The target was the viral A-type inclusion protein from Hymenobacteraceae.

Target sequence: MKNPLLPLLSLVLLGAACAPSPEKKVELLQQEVMALHDSAMANMGTLYSNRKQLTYLRDSVQVQDTLARQSLTTGITHLVKADEEMMQWMRAYRAPEGKPAPEALQYLQQEKEKIAQVQESITQSLRAADSLNTLYSNTPK

Starting minibinder sequence: RKMFQEMLKNPEFVKELEKVLEIKDEDEQFKEMAKLLKKNGKEDEASTPDDAYVALKQLAFYYNQQ

In silico complex, binder last:
């Protein structure tokens, strides 16, 4: 009678990755929300400068085309709205100190989605401004 | 980074920042923020109008979280 069983290579993989506690999950999610905010803030200076530039183009003496002026006004409005959305988020956001972990996680997930939407508004407004600058800028040689 | 949070630990800086945050005219507020940054050795953060604008908004945010 032959036992053809191969020696079992017992790889005891000690799980080095422990599941984080609810309190550690709150900390990590809050760090993630702050990282999204800081990343979106890197573009806020560009919102400011593009608002000034598009206003200059729209107010140019030679822009007589109503559709051009309307397009520039729409682009300026998107830049202003994106800036206001970030300002509103920053005024309303509070770290959920003293909240139970399930409540804090739910709040932070909602705030993460809100700040991600603010970043999308910023990105879209800047993309529109780039197109408008390309279309209507008088390019010196 | 959290350089702005470290600046907020200096009570003399915070007192001056509070005066800047009370300025209602945005262009004047921006100019006073740039002066304050340069006074505190943060010339890189005031090197362009865009940089000073971001610094003002970030400092205001972290100040309001305290």
């Amino acid at each position: 009678m032959k036992n053809p069983l191969l020696p079992l290579l017992s790889l005891v993989l000690l799980g080095a990755a422990c599941a984080p506690s609810p309190e550690k999950k709150v900390e990590l999610l809050q760090q993630e929300v702050m990282a999204l905010h800081d990343s979106a803030m890197a573009n806020m200076g560009t919102l400011y400068s593009n608002r000034k530039q598009l206003t200059y183009l729209r107010d140019s003496v030679q822009v007589q085309d109503t559709l051009a002026r309307q397009s520039l006004t729409t682009g300026i409005t998107h830049l202003v709205k994106a800036d206001e959305e970030m300002m509103q988020w920053m005024r309303a956001y509070r770290a959920p100190e003293g909240k139970p972990a399930p409540e804090a996680l739910q709040y932070l997930q909602q705030e993460k989605e809100k700040i991600a939407q603010v970043q999308e508004s910023i990105t879209q407004s800047l993309r529109a401004a780039d197109s408008l600058n390309t279309l209507y800028s008088n390019t010196p040689k | 980074r959290k350089m702005f949070q470290e600046m907020l630990k200096n009570p003399e800086f915070v007192k001056e920042l509070e005066k800047v945050l009370e300025i209602k005219d945005e262009d004047e507020q921006f100019k006073e923020m740039a002066k304050l940054l340069k006074k505190n050795g943060k010339e890189d953060e005031a090197s362009t109008p865009d940089d000073a604008y971001v610094a003002l908004k970030q400092l205001a945010f972290y100040y309001n979280q305290q």

All structures and binding outcomes here were computed predictions, untested by experiment.

## Variant 1: D27N and D50P

Introduced into the starting binder, D27N and D50P produced no net change in predicted binding. N27 gave up the salt bridge to target K52, while P50 stayed against target G45 and traded a hydrogen bond to S49 for contact with Y48. Elsewhere, binder E26 lost its salt bridge to target R51, and binder R1 gained one to target D38. Gains and losses may have cancelled, and the starting design remained the template for further swaps.

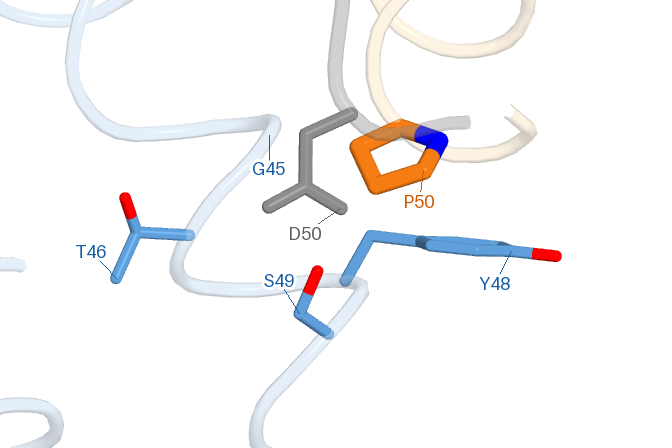
D50P beside target G45, Y48 and S49, with the old side chain gray, the new one orange and target residues blue. Only one of the repeated predictions is pictured each time, with dashes for its possible hydrogen bonds; the text counts only contacts that most of the models share.

## Variant 2: R1S and N64Q

The predicted affinity conferred by R1S and N64Q far exceeded that of the template. At the binder's N-terminus, S1 hydrogen-bonded to target D38, where arginine had made no lasting contact. In helix 5, N64 had only grazed target R94; glutamine, one carbon longer, rested against it and hydrogen-bonded to the backbone of target M90. Neither swap could be credited alone, and both entered the template.

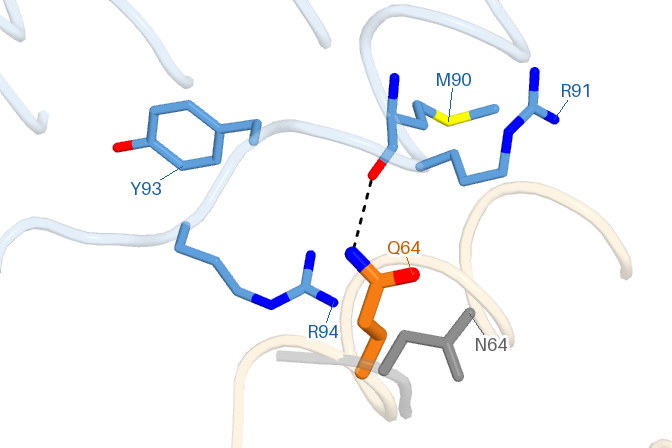
N64Q beside target M90, R91, Y93 and R94.

## Variant 3: F61N and Y62H

With F61N and Y62H in the binder, the complex was predicted to be far less stable. In helix 5, F61 had nestled among target M34, H37, W89, M90 and Y93, and Y62 had hydrogen-bonded to target D38. The variant could not be placed reliably on the target. A small, polar asparagine probably suited that largely hydrophobic pocket poorly, though Y62H may have contributed. Neither swap was kept.

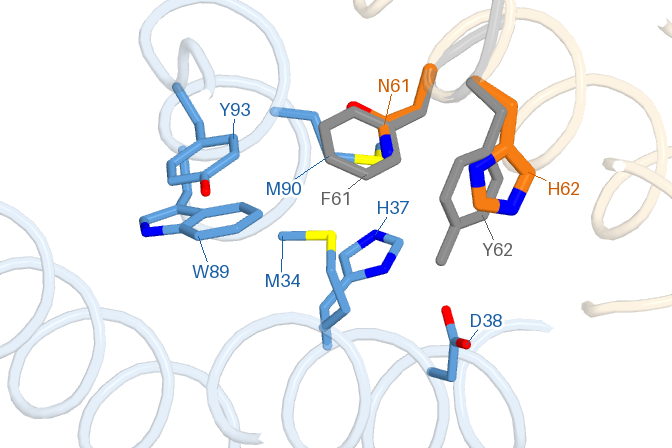
F61N and Y62H, laid onto the template's pose, near target M34, H37, D38, W89, M90 and Y93.

## Variant 4: Q58M

For Q58M, predicted affinity was flat. Glutamine in helix 5 had hydrogen-bonded to target D38 and leaned on M41. Methionine touched both without the bond, so added nonpolar contact perhaps made up the difference. The template kept Q58.

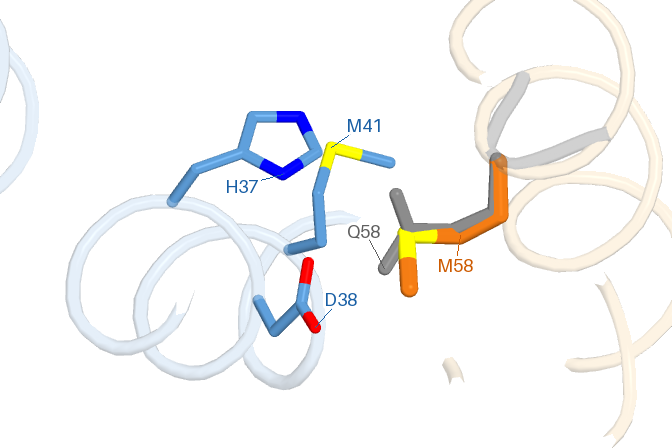
Q58M beside target H37, D38 and M41.

## Variant 5: K57H and F61D

Placed in the template, K57H and F61D produced a large loss in predicted binding. K57 had lain against target M41 and M87, one helical turn from binder F61, but no trustworthy binding arrangement emerged for the variant. Burying a charged aspartate in the phenylalanine's pocket was probably costly, although the histidine's share could not be separated. Both swaps were dropped.

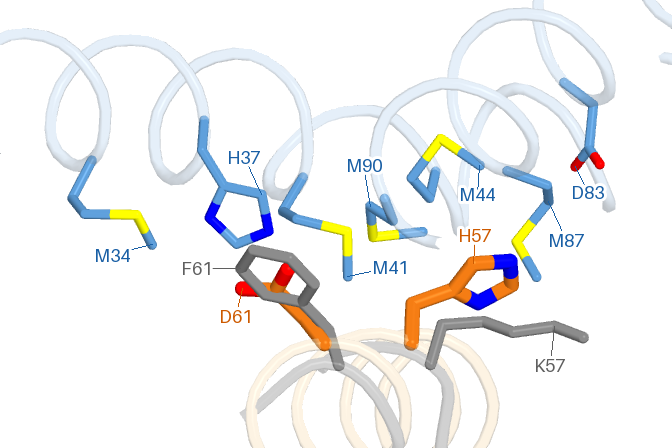
K57H and F61D among target M34, H37, M41, M87 and M90.

## Variant 6: Q64I

The modelled affinity with Q64I trailed that of the template. An isoleucine side chain cannot hydrogen-bond, so the link to the target M90 backbone disappeared, and contact with target R94 became marginal. A branched, nonpolar residue seemed ill suited to this polar spot, and Q64 stayed.

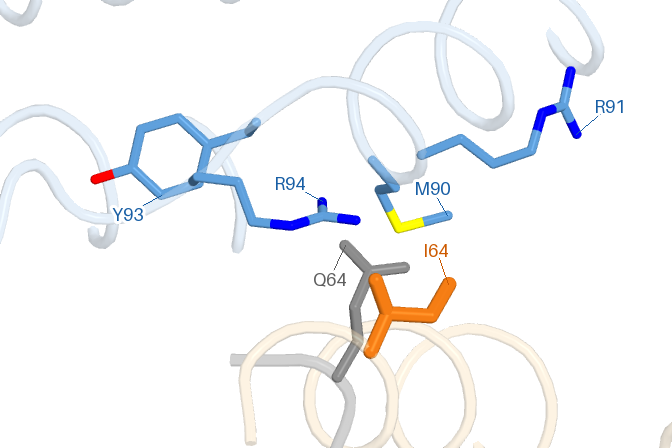
Q64I near target M90, R91, Y93 and R94.

## Variant 7: D50A and K57M

Once the binder acquired D50A and K57M, the complex was predicted to be more stable. In helix 5, A50 kept contact with target G45 but lost the hydrogen bond to S49. M57 retained lysine's contacts with target M41 and M87 and added M44 and M90. Binder P49 also settled against target Y48, and binder Q64 bonded to the target Y93 backbone. A flexible, uncharged chain plausibly suited this methionine-rich patch, but the swaps were not tested separately. Both joined the template.

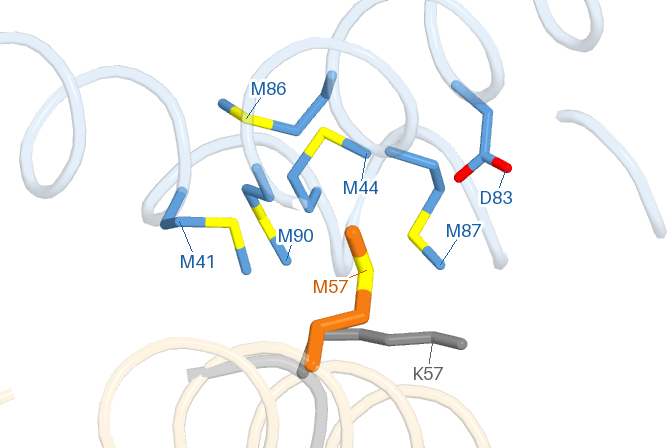
K57M among target M41, M44, M87 and M90.

## Variant 8: S1R and Y62K

With S1R and Y62K, predicted affinity went down. Binder S1 and Y62 had each hydrogen-bonded to target D38, and neither replacement held a contact, despite carrying the complementary charge. New salt bridges from binder E26 and D27 to the target's R51 and K52 patch apparently did not compensate. The template was unchanged.

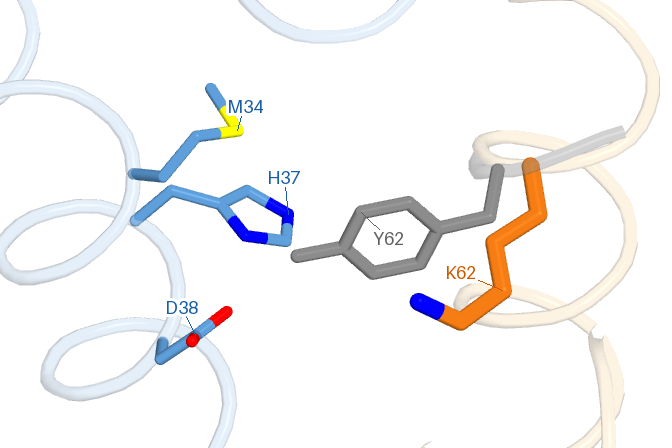
Y62K beside target M34, H37 and D38.

## Variant 9: S1K

Introduced alone, S1K produced a loss in predicted binding. Serine's hydrogen bond to target D38 vanished and lysine found no lasting partner, which may explain the loss in this template. An opposite charge nearby does not guarantee a salt bridge, especially at a mobile chain end. S1 was retained.

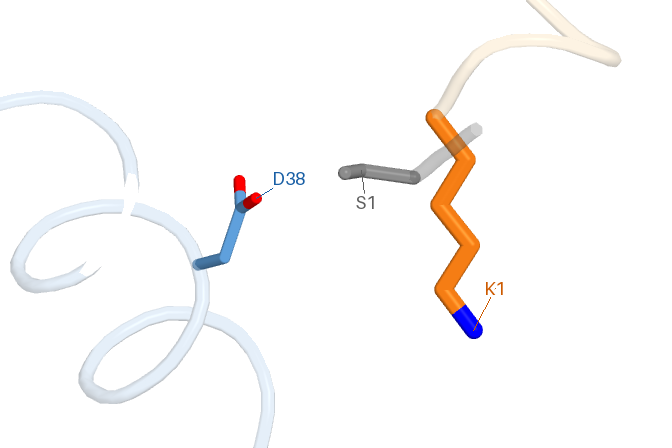
S1K near target D38.

## Variant 10: F61H

The predicted affinity conferred by F61H fell far below the template's. Histidine kept contact with target M90 but lost M34, H37, W89 and Y93. Binder Y62 also lost its bond to target D38, and binder Q65 lost contacts with target Y93 and A95. This single swap isolated the importance of position 61, suggesting that a smaller, more polar ring could not satisfy the pocket. F61 stayed.

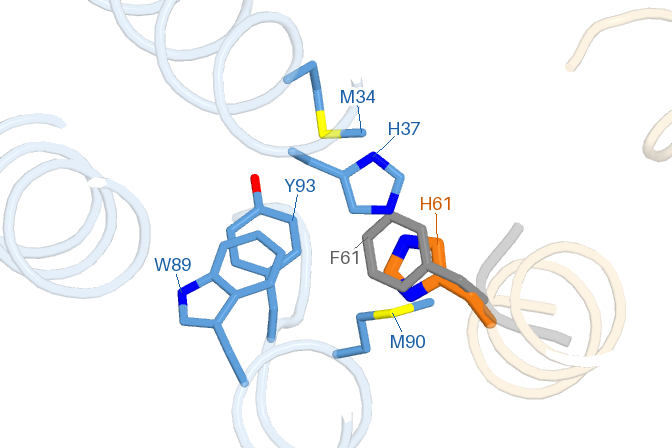
F61H among target M34, H37, W89, M90 and Y93.

## Variant 11: F30L

With F30L in the binder, the modelled complex was more stable. Both side chains sat against target Y48 from helix 3, so that contact did not explain the gain. Nearby, however, binder E26 formed salt bridges to target R51 and K52, and binder D27 to target K52, while binder Q64 lost its bond to target Y93. The smaller leucine may have let helix 3 settle more favorably. L30 entered the template.

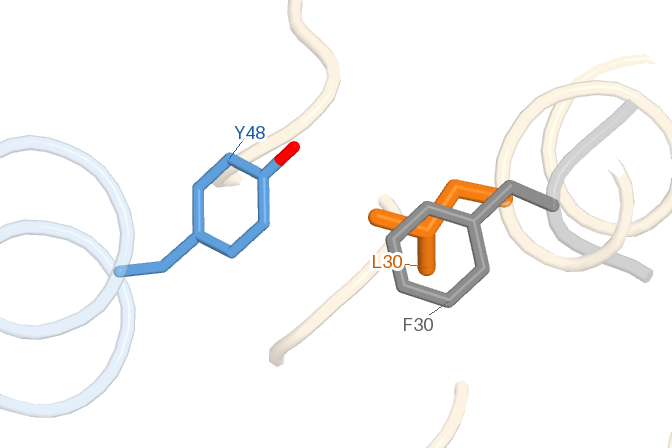
F30L beside target Y48.

## Variant 12: M57E and Q64A

For M57E and Q64A, computed affinity was down. In this template, M57 touched target M41, M44 and M90, whereas glutamate met only M87. Alanine lost Q64's hydrogen bonds to the target backbone at M90 and R91 and merely brushed R94. A negative charge among methionines was a likely cost, but either swap could have contributed. Neither was kept.

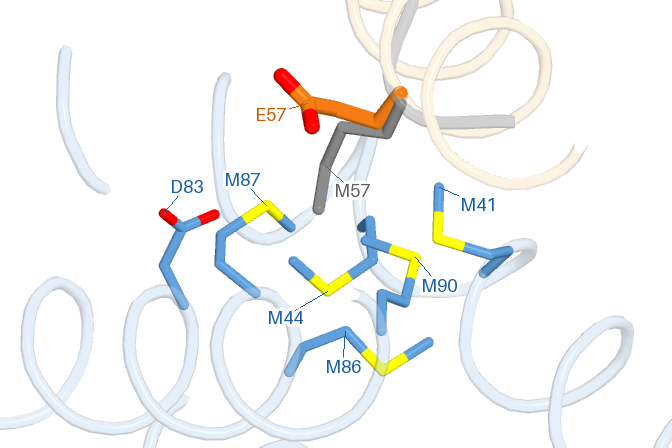
M57E among target M41, M44, M87 and M90.

## Variant 13: Q64S

Introduced into the template, Q64S produced essentially no change in predicted binding. Serine lost the backbone bonds to target M90 and R91 and scarcely reached R94. Those bonds therefore seemed dispensable here, and isoleucine's earlier penalty may have reflected its shape or nonpolar character. The template kept Q64.

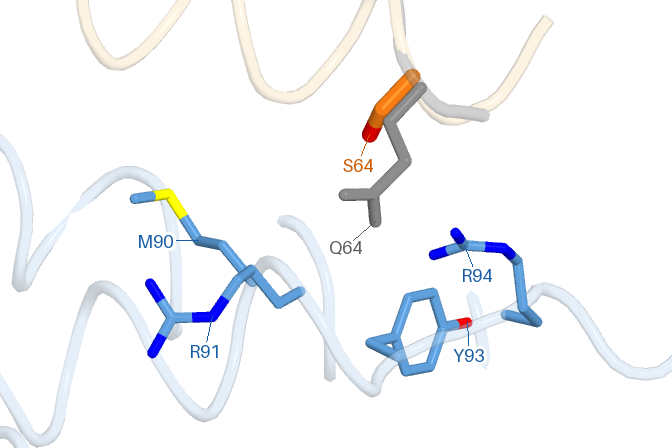
Q64S near target M90, R91, Y93 and R94.

## Variant 14: Y53V

The expected affinity with Y53V roughly equalled the template's. Valine in helix 5 preserved contact with target Y48 but lost tyrosine's hydrogen bond to target D83, which apparently added little overall. Binder V54 also left target M44, while binder E26 gained contact with target Y48. Y53 stayed.

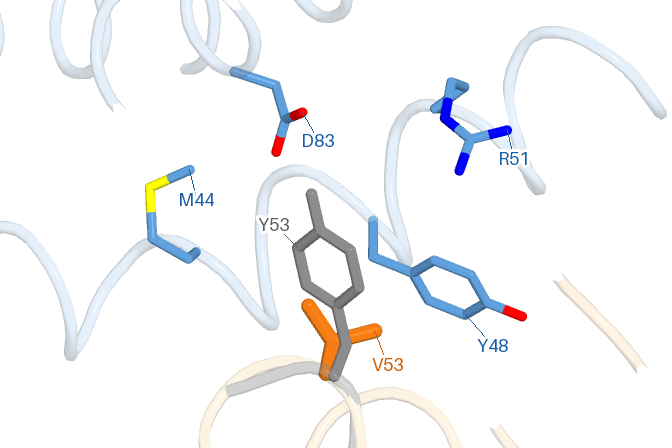
Y53V beside target M44, Y48, R51 and D83.

## Variant 15: M57V

When the binder took on M57V, the complex was predicted to be about as stable as before. Valine kept contact with target M41 and M90 and exchanged M44 for M87, while binder Y53 picked up target M44. The patch seemed to accept a smaller hydrophobic residue, but the template retained M57.

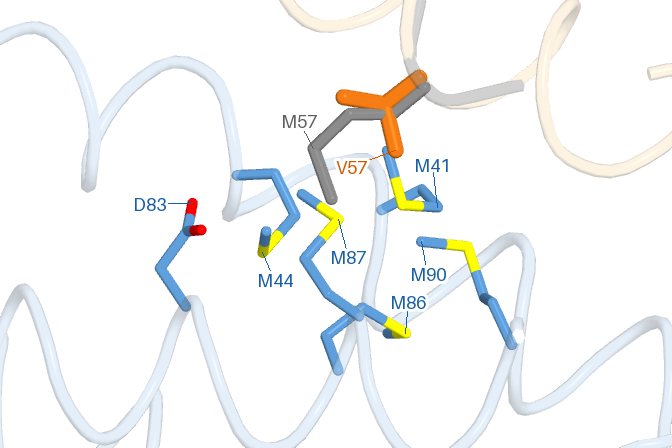
M57V among target M41, M44, M87 and M90.

## Variant 16: S1R and Q64N

With S1R and Q64N, predicted affinity held level. S1 by now only grazed target D38, as did arginine, and asparagine lost the backbone bonds to target M90 and R91. Binder Y62 lost its bond to target D38, while binder A50 and V54 gained contacts with target Y48 and M41, respectively. These swaps reversed variant 2 without erasing its large gain, suggesting that their effect depended on the surrounding sequence. The template was unchanged.

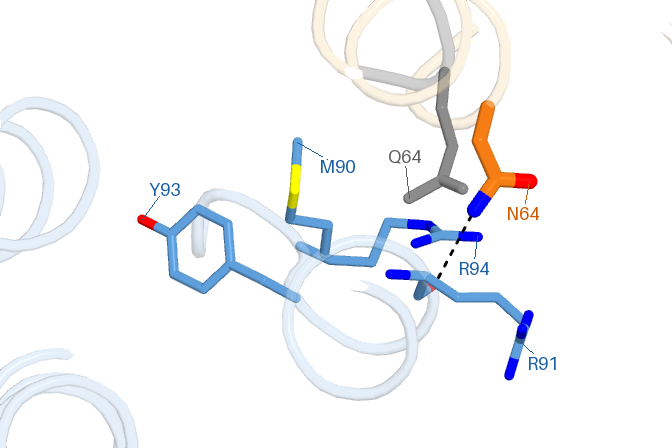
Q64N near target M90, R91, Y93 and R94.

## Variant 17: A50G and M57K

Placed in the template, A50G and M57K produced no net change in predicted binding. Glycine only skimmed target G45, where alanine had rested, and lysine touched target M41 and M87 but lost M44 and M90. Binder Y53 gained contact with target M44, and binder Q58 hydrogen-bonded to target H37, perhaps compensating. Neither swap was carried forward.

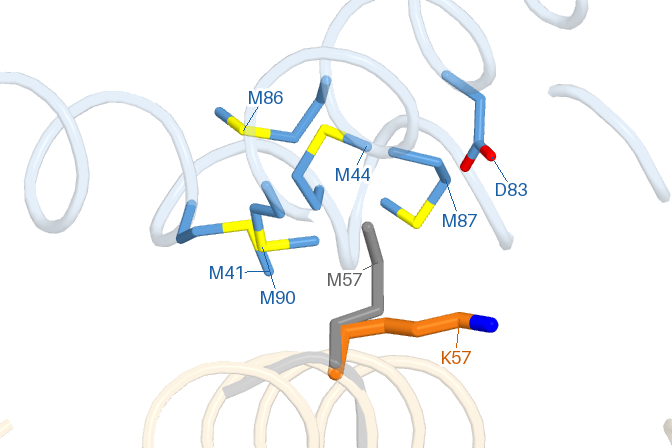
M57K among target M41, M44, M87 and M90.

## The final template

The best design was variant 11, which carried R1S, F30L, D50A, K57M and N64Q. Its interface was modelled with confidence, and its predicted binding far exceeded that of the start.

Final sequence: SKMFQEMLKNPEFVKELEKVLEIKDEDEQLKEMAKLLKKNGKEDEASTPADAYVALMQLAFYYQQQ

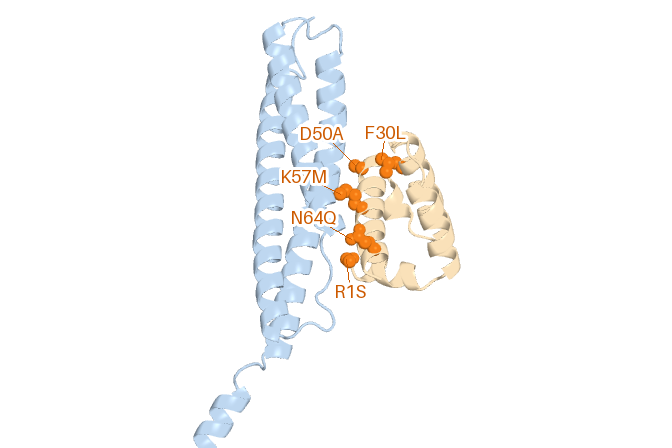
The final complex, with the target pale blue, the binder pale orange and side chains that differ from the start as orange spheres.

Above all, the predictions favored phenylalanine at binder position 61, in the pocket formed by target M34, H37, W89, M90 and Y93. Along the same helix, they favored methionine or valine at 57 against the target's methionines, although lysine was tolerated alongside G50. The best design also placed a small residue at 50 against target G45, and Y62 within hydrogen-bonding reach of target D38. In helix 3, leucine was preferred over phenylalanine at 30 against target Y48, accompanied by acidic residues at 26 and 27 facing target R51 and K52.

Binder positions 53 and 58 tolerated the nonpolar replacements tried, 64 did best with a neutral polar side chain, and the value of serine at 1 seemed to depend on context. The predictions argued against lysine at 1 and isoleucine at 64 and, from paired swaps only, against glutamate at 57 and lysine at 62. Their strongest warning was against a polar or charged replacement for F61.